Target, a type II toxin-antitoxin system PemK/MazF family toxin from Nocardia: MRQGELWMAASSLFGQERRVVLLDADAVVQQNPLLVVALVHPGDEVPAAHRLLSVPIPGTPHVIALYDITIYRRTSLVTYEGVIGGETLEQVKVGMRARFDL

Starting binder, an 86-residue minibinder: SLKKKIERANKKQLKILKQQAKELRKQAKALKVTEKNKGKIKQLYDMLDEAEEILDIMEAINGSTLTLYNMSNILGRIAAFIKEIQ

Here is the predicted structure of the unmutated complex.
Amino acid sequence: MRQGELWMAASSLFGQERRVVLLDADAVVQQNPLLVVALVHPGDEVPAAHRLLSVPIPGTPHVIALYDITIYRRTSLVTYEGVIGGETLEQVKVGMRARFDL
Amino acid sequence: SLKKKIERANKKQLKILKQQAKELRKQAKALKVTEKNKGKIKQLYDMLDEAEEILDIMEAINGSTLTLYNMSNILGRIAAFIKEIQ
């Protein structure tokens, strides 16, 4: 596992499987039993107030929701769905810096 | 050091969150089980079990401020779910 991977995650806390992007650095993702993730939502479901914290995934109708960050256990990641491109990952990093004033 | 002050505050917050989880489990045990709600009550206990497991992991790895904030939100979801059953 590495930063920017896409997964379907399953947890009793949320009732249904949800698509997520791994946000933690590679060293953290590879070792930590708890992972910080952003939810992936359909782009047409993004509230107007949160558009600046939405990163489109090219070639899909989906966005990475930096306004919707949560935690999952490593063991809650069920299905690997690929990895976001390098430009998309850079936009995620820019959004995280902006959200947390880094 | 600032790092040590943050770690001390995070350990205090973790203790508060663990006590909140215990209180939520007490509320769950006080719910009257019926044929109509027994599926939701099972789901509630599954949620509590997972939340308590995450809290134990956070204690073992000294969970970060961001993970503690997210855990607070998770406990809020459980509290809302209890209210829906009531």

The site on the target spans loop residues Ser11 to Gly15 and Pro33, strand residues Leu34, Val36, Ile69, Thr70, Ile71 and Arg73, and helical residues Ser76, Arg99 and Phe100. The binder faces it with its second and third helices. All structures and effects here are computed, and none has been confirmed by experiment. Each candidate makes one edit to the running best, initially the starting binder, and is compared with it.

What does Ile61Phe do in the binder's second helix?

Prediction: The effect is neutral, and the running best stands. The phenyl ring rests against the target's Pro33, as isoleucine does, so the larger side chain finds no new partner. Elsewhere, binder Ile74 picks up target Phe14, while binder Ile57 loses target Leu34.

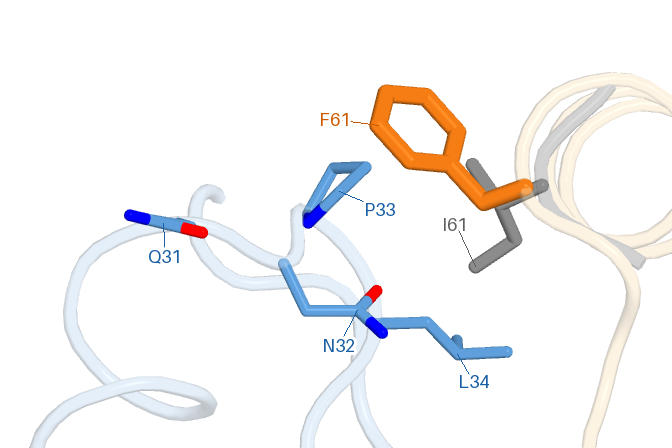
Ile61Phe beside target Pro33 and Leu34, with the old side chain in gray, the new one in orange and the target's residues in blue. Throughout, dashed lines are the polar contacts of just the one model drawn; the text goes by what most predictions agree on, which may be fewer bonds.

How does Asn70Arg fare in the third helix?

Prediction: It makes no real difference and is not kept. Asparagine lies against the target's Thr70 and Ile71. Arginine keeps Ile71, gives up Thr70 and forms a hydrogen bond to the backbone of target Ile69. Binder Ile57 and Leu66 also lose touch with target Leu34 and Val36, respectively, so gains and losses may cancel.

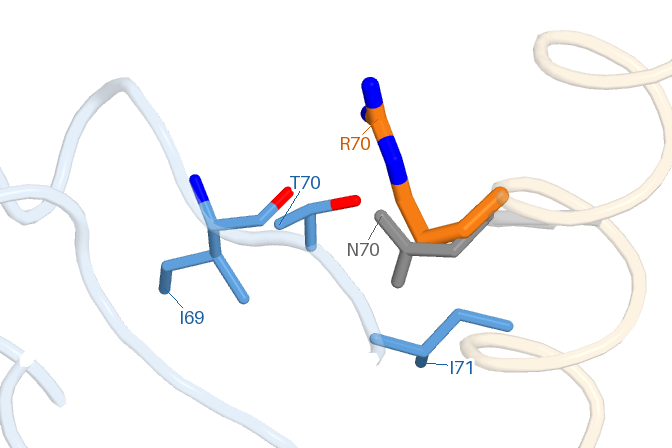
Asn70Arg with target Ile69, Thr70 and Ile71.

What comes of Ile54Val, in the second helix?

Prediction: The effect is negative, so isoleucine stays. Valine still meets the target's Leu34 and Arg73, but with one carbon fewer it probably fills the space less snugly. Binder Arg77 also loses its hydrogen bond to the backbone of target Leu13.

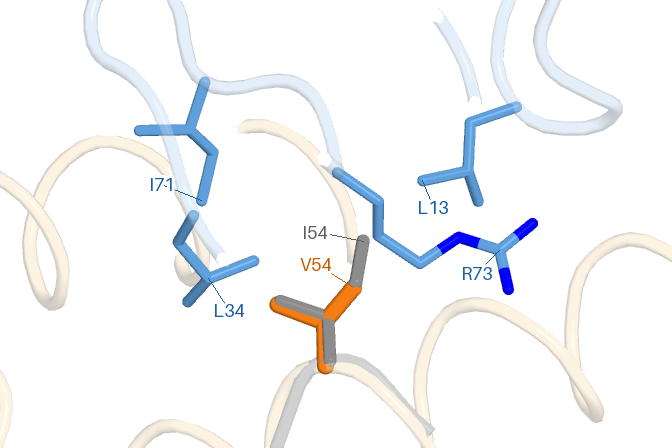
Ile54Val among target Leu13, Leu34, Ile71 and Arg73.

What about Ala51Arg, one turn earlier on that helix?

Prediction: The effect is strongly negative, and the edit is dropped. Alanine only grazes the target's Leu13, and with arginine the binder can no longer be placed reliably on the target. There are no new contacts to interpret, but a long, charged side chain plausibly has too little room here.

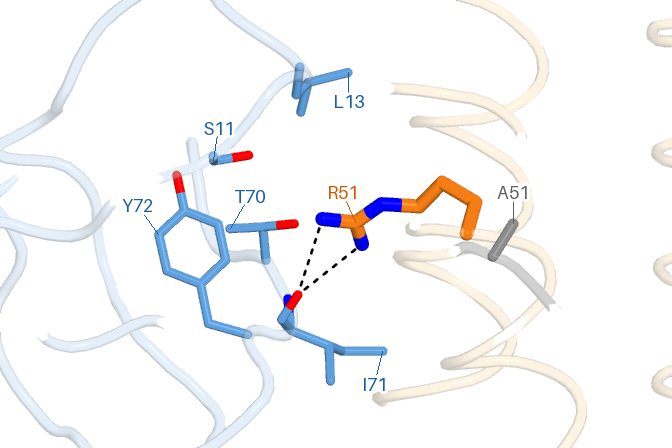
Ala51Arg near target Ser11, Leu13 and Ile71.

How does Leu66Ile play out in the third helix?

Prediction: This candidate comes out level with the running best, which is unchanged. Leucine sits against the target's Val36, whereas isoleucine leaves it and only brushes target Phe100. That particular contact with Val36 appears to be dispensable.

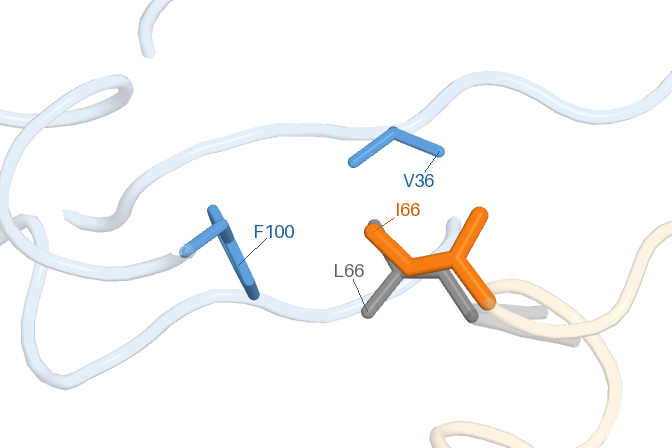
Leu66Ile with target Val36 and Phe100.

What happens with Glu50Leu in the second helix?

Prediction: A large negative effect rules it out. Glutamate forms a salt bridge with the target's Arg73, hydrogen bonds to target Ser11 and the backbone of Ser12, and lies along target Leu13. Leucine can supply neither the charge nor the hydrogen bonds, which may be why no dependable model of the complex emerges.

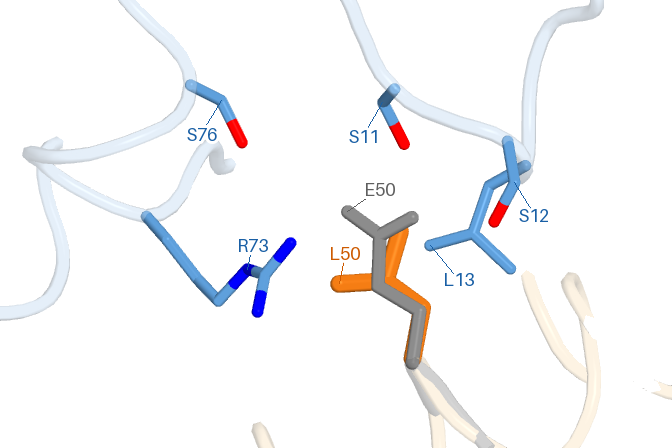
Glu50Leu, laid onto the earlier design's pose, with target Ser11, Ser12, Leu13 and Arg73.

Where does Arg77Gln, in the third helix, leave the design?

Prediction: The effect is neutral, and arginine is retained. Arginine hydrogen bonds to the backbone of the target's Leu13 and leans on Phe14, while glutamine keeps just a faint touch on Phe14. Binder Glu50 also loses its contacts with target Ser11 and its bond to the Ser12 backbone. The contacts do not explain why these losses cost so little.

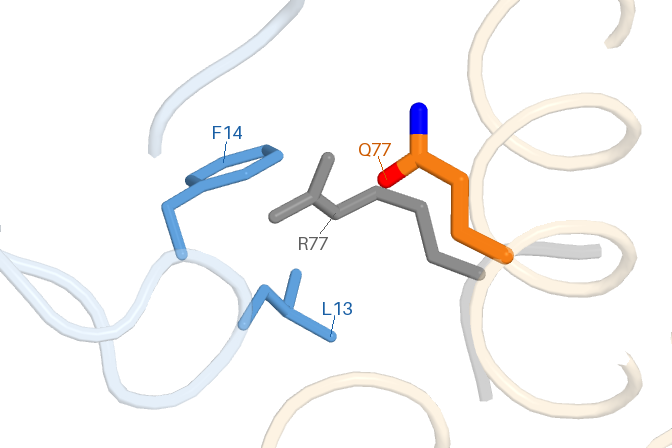
Arg77Gln beside target Leu13 and Phe14.

What does Ile54Thr bring to the second helix?

Prediction: Its effect is negative, and it is set aside. Isoleucine touches both Leu34 and Arg73 of the target, but threonine reaches only Leu34. Threonine is more polar than valine and similar in size, so their shared shortfall is probably the missing nonpolar bulk.

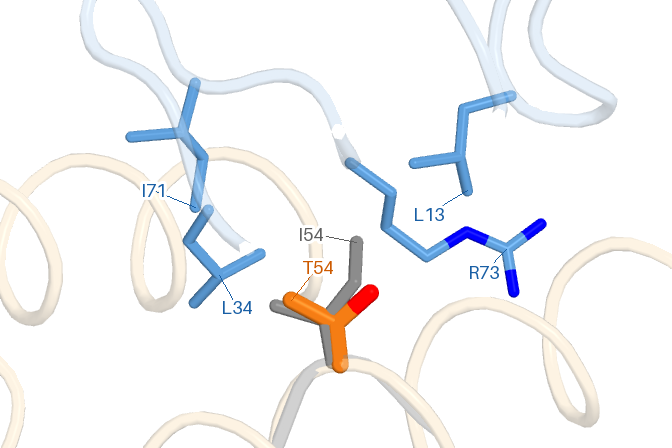
Ile54Thr among target Leu13, Leu34, Ile71 and Arg73.

And Ile57Leu, a turn further along?

Prediction: Nothing much changes, so the running best holds. Leucine takes over isoleucine's contacts with the target's Pro33, Leu34 and Arg73. The two have the same size and nonpolar character, and this position seems to accept either branching pattern.

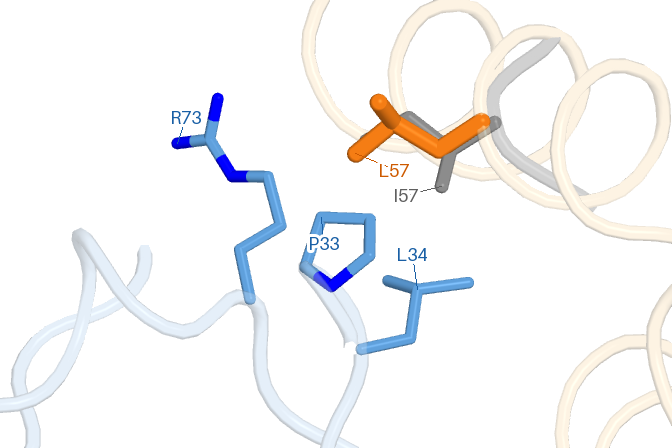
Ile57Leu with target Pro33, Leu34 and Arg73.

How does the second helix take Met58Ile?

Prediction: The effect is positive, and this candidate becomes the running best. Both side chains lie against the target's Leu34, and binder Thr67 actually slips away from target Ile71, so the contacts alone do not account for the gain. One possibility is that isoleucine, being less flexible than methionine, gives up less freedom when it settles against Leu34.

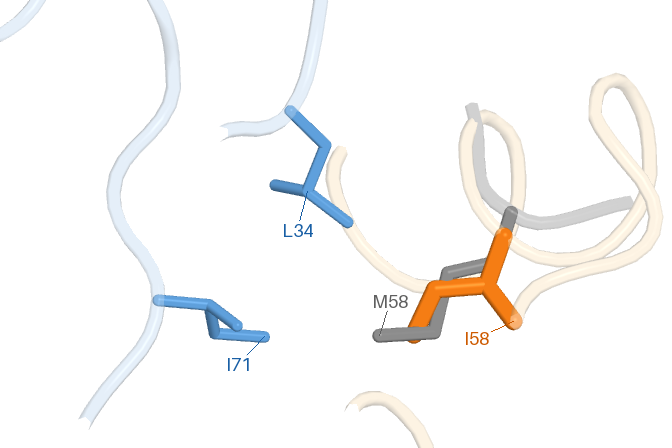
Met58Ile near target Leu34 and Ile71.

With Ile58 in place, what does Glu50Asp do?

Prediction: The effect is sharply negative, and glutamate stays. Glutamate links the target's Ser11 and Ser12 on one side with Arg73 on the other, while the aspartate candidate has no trustworthy placement on the target. Aspartate keeps the charge but is one methylene shorter. Taken with the leucine result, this suggests that the position needs both the acidic group and the reach.

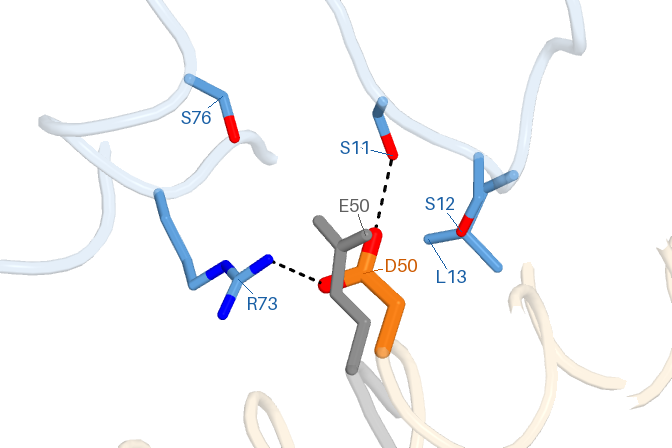
Glu50Asp with target Ser11, Ser12, Leu13 and Arg73.

What follows from Asp46Glu, also in the second helix?

Prediction: The result is neutral, and the edit is not carried forward. Either residue hydrogen bonds to the target's Ser12 through the binder's own backbone. That bond does not use the side chain, which probably explains why length matters so little here.

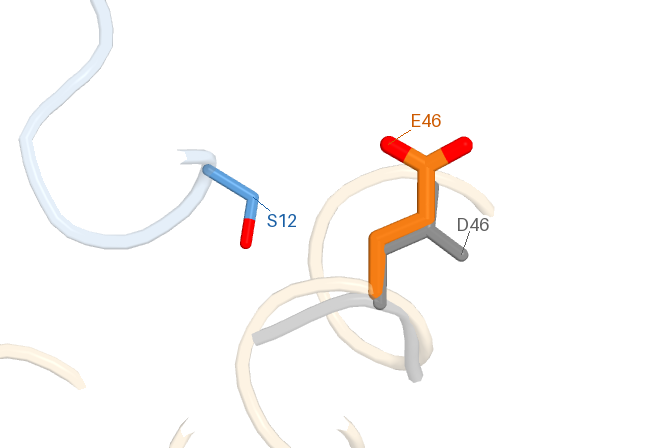
Asp46Glu next to target Ser12.

How does Ile54Val behave now that the binder carries Ile58?

Prediction: The effect is again negative, leaving the running best as it is. Valine keeps the contacts with the target's Leu34 and Arg73, but the third helix sits differently. Binder Met71 gains target Ile71, binder Ile74 loses it, and binder Ile78 loses target Leu13. A setback in both backgrounds supports the idea that position 54 needs isoleucine's full volume.

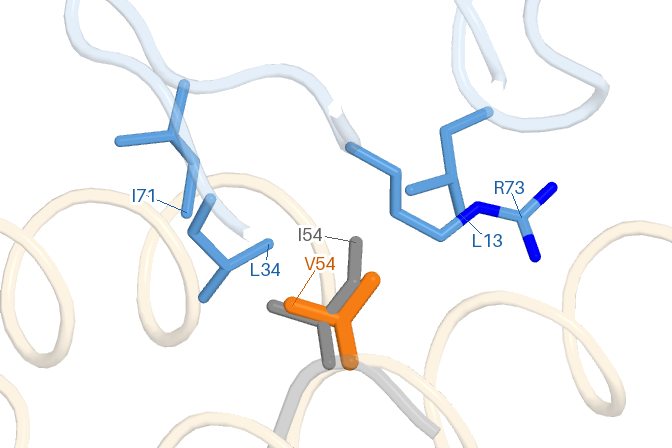
Ile54Val in the Ile58 binder, with target Leu13, Leu34, Ile71 and Arg73.

What is the result of Thr67Ile in the third helix?

Prediction: With a positive effect, it joins Met58Ile in the running best. Threonine only skims the target's Leu34 and Ile71, whereas isoleucine settles firmly against Ile71. Trading a hydroxyl for a larger hydrocarbon group likely suits this nonpolar strand surface. The gain comes even though binder Glu53 fits less closely against target Arg73.

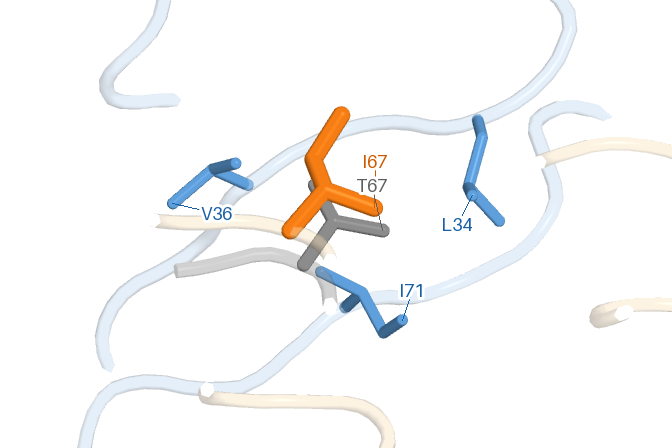
Thr67Ile near target Leu34, Val36 and Ile71.

What does Ala51Val do to the binder carrying Met58Ile/Thr67Ile?

Prediction: The effect is negative by a wide margin, so alanine remains. Valine turns alanine's light touch on the target's Leu13 into a full contact, but binder Ile78 loses its own contact with that leucine. Since arginine also does badly here, the likely cause is crowding. A closer contact at one position need not improve the interface as a whole.

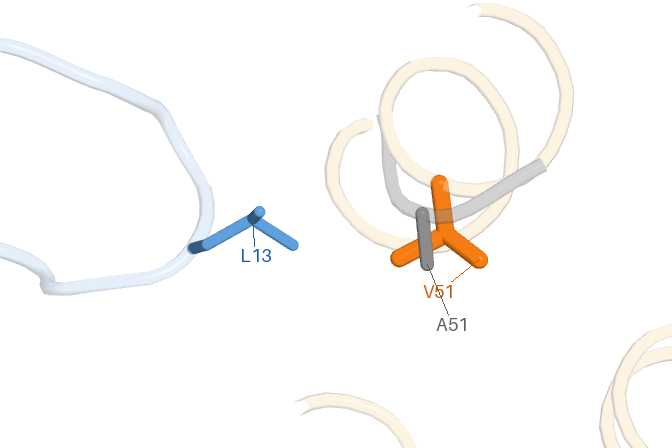
Ala51Val beside target Leu13.

How does Glu50Phe turn out?

Prediction: It has a strongly negative effect and is discarded. In place of glutamate's network with the target's Ser11, Ser12, Leu13 and Arg73, the candidate yields no credible bound arrangement. An aromatic ring can stack against arginine, but it cannot replace a salt bridge or these hydrogen bonds. As with leucine and aspartate, what seems to be missing is an acidic group at the right distance.

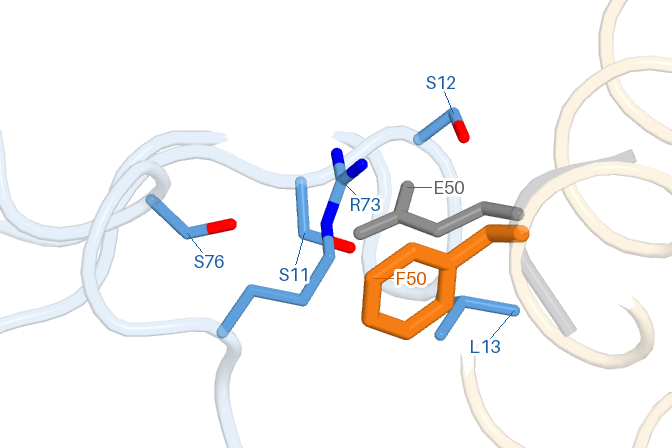
Glu50Phe, laid onto the earlier design's pose, with target Ser11, Ser12, Leu13 and Arg73.

What about Ile74Val in the third helix?

Prediction: The effect is heavily negative, and the running best keeps isoleucine. Isoleucine spans the target's Leu13 and Ile71, whereas valine holds only Leu13. The lost carbon appears to be what lets this side chain bridge the loop and the strand.

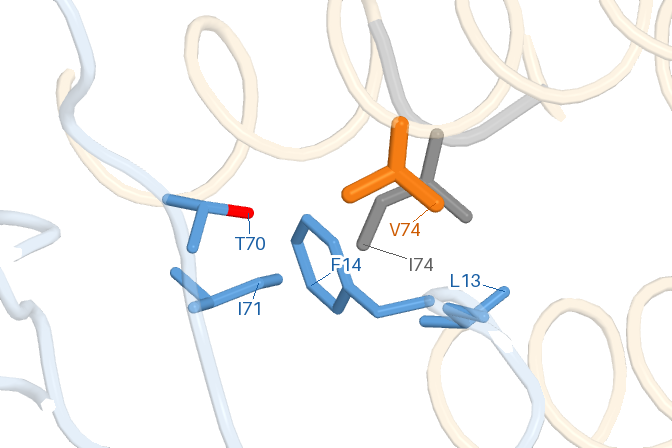
Ile74Val with target Leu13, Phe14, Thr70 and Ile71.

What does Asn70Leu change in the same helix?

Prediction: The effect is positive, making this candidate the running best. Leucine keeps asparagine's contacts with the target's Thr70 and Ile71 and extends to Val36 and Ile69, while binder Leu66 lets go of Val36. Arginine reaches Ile69 through a hydrogen bond without any net benefit, so this patch seems to reward nonpolar coverage more than an added polar bond.

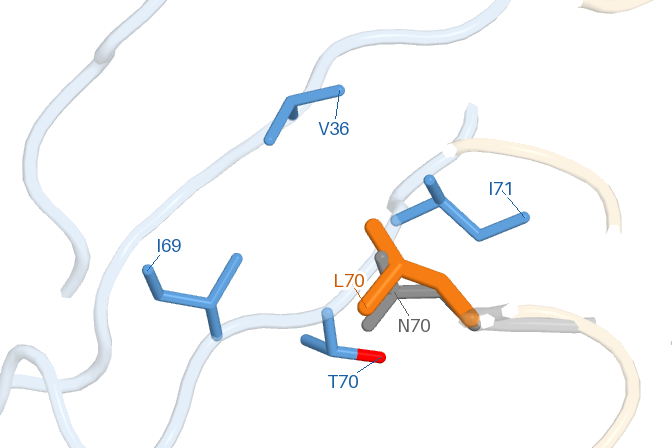
Asn70Leu with target Val36, Ile69, Thr70 and Ile71.

The best design overall carries Met58Ile/Thr67Ile/Asn70Leu. It is predicted to be far better than the starting binder, and its interface is modelled with confidence.

Final binder: SLKKKIERANKKQLKILKQQAKELRKQAKALKVTEKNKGKIKQLYDMLDEAEEILDIIEAINGSTLILYLMSNILGRIAAFIKEIQ

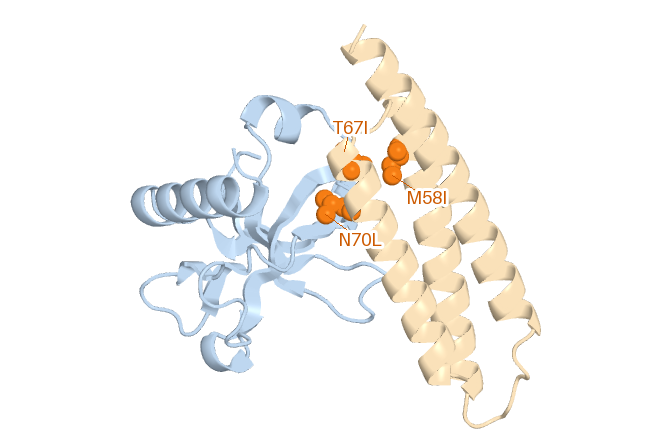
The whole final complex, with the target in pale blue, the binder in pale orange and the side chains that differ from the start as orange spheres.

So what does this target want from a binder?

The predictions favor a polar anchor beside a closely fitted nonpolar surface. The anchor is binder Glu50, which reaches from the target's Ser11 and Ser12 to Arg73, with binder Glu53 also forming a salt bridge to that arginine. The nonpolar surface relies on binder Ile54, against target Leu34 and Arg73, and binder Ile74, between target Leu13 and Ile71. It improves with isoleucine at binder position 58 against target Leu34, isoleucine at 67 against target Ile71, and leucine at 70 across target Val36 and Ile69 to Ile71. Binder positions 46, 57, 61, 66 and 77 each tolerate the one alternative tried, without gaining from it.

The predictions argue against shortening binder Glu50 or making it nonpolar, against shrinking binder Ile54 or Ile74, and against enlarging binder Ala51. They favor keeping that alanine small beside the target's Leu13 and placing branched nonpolar side chains where the binder faces the target's strands.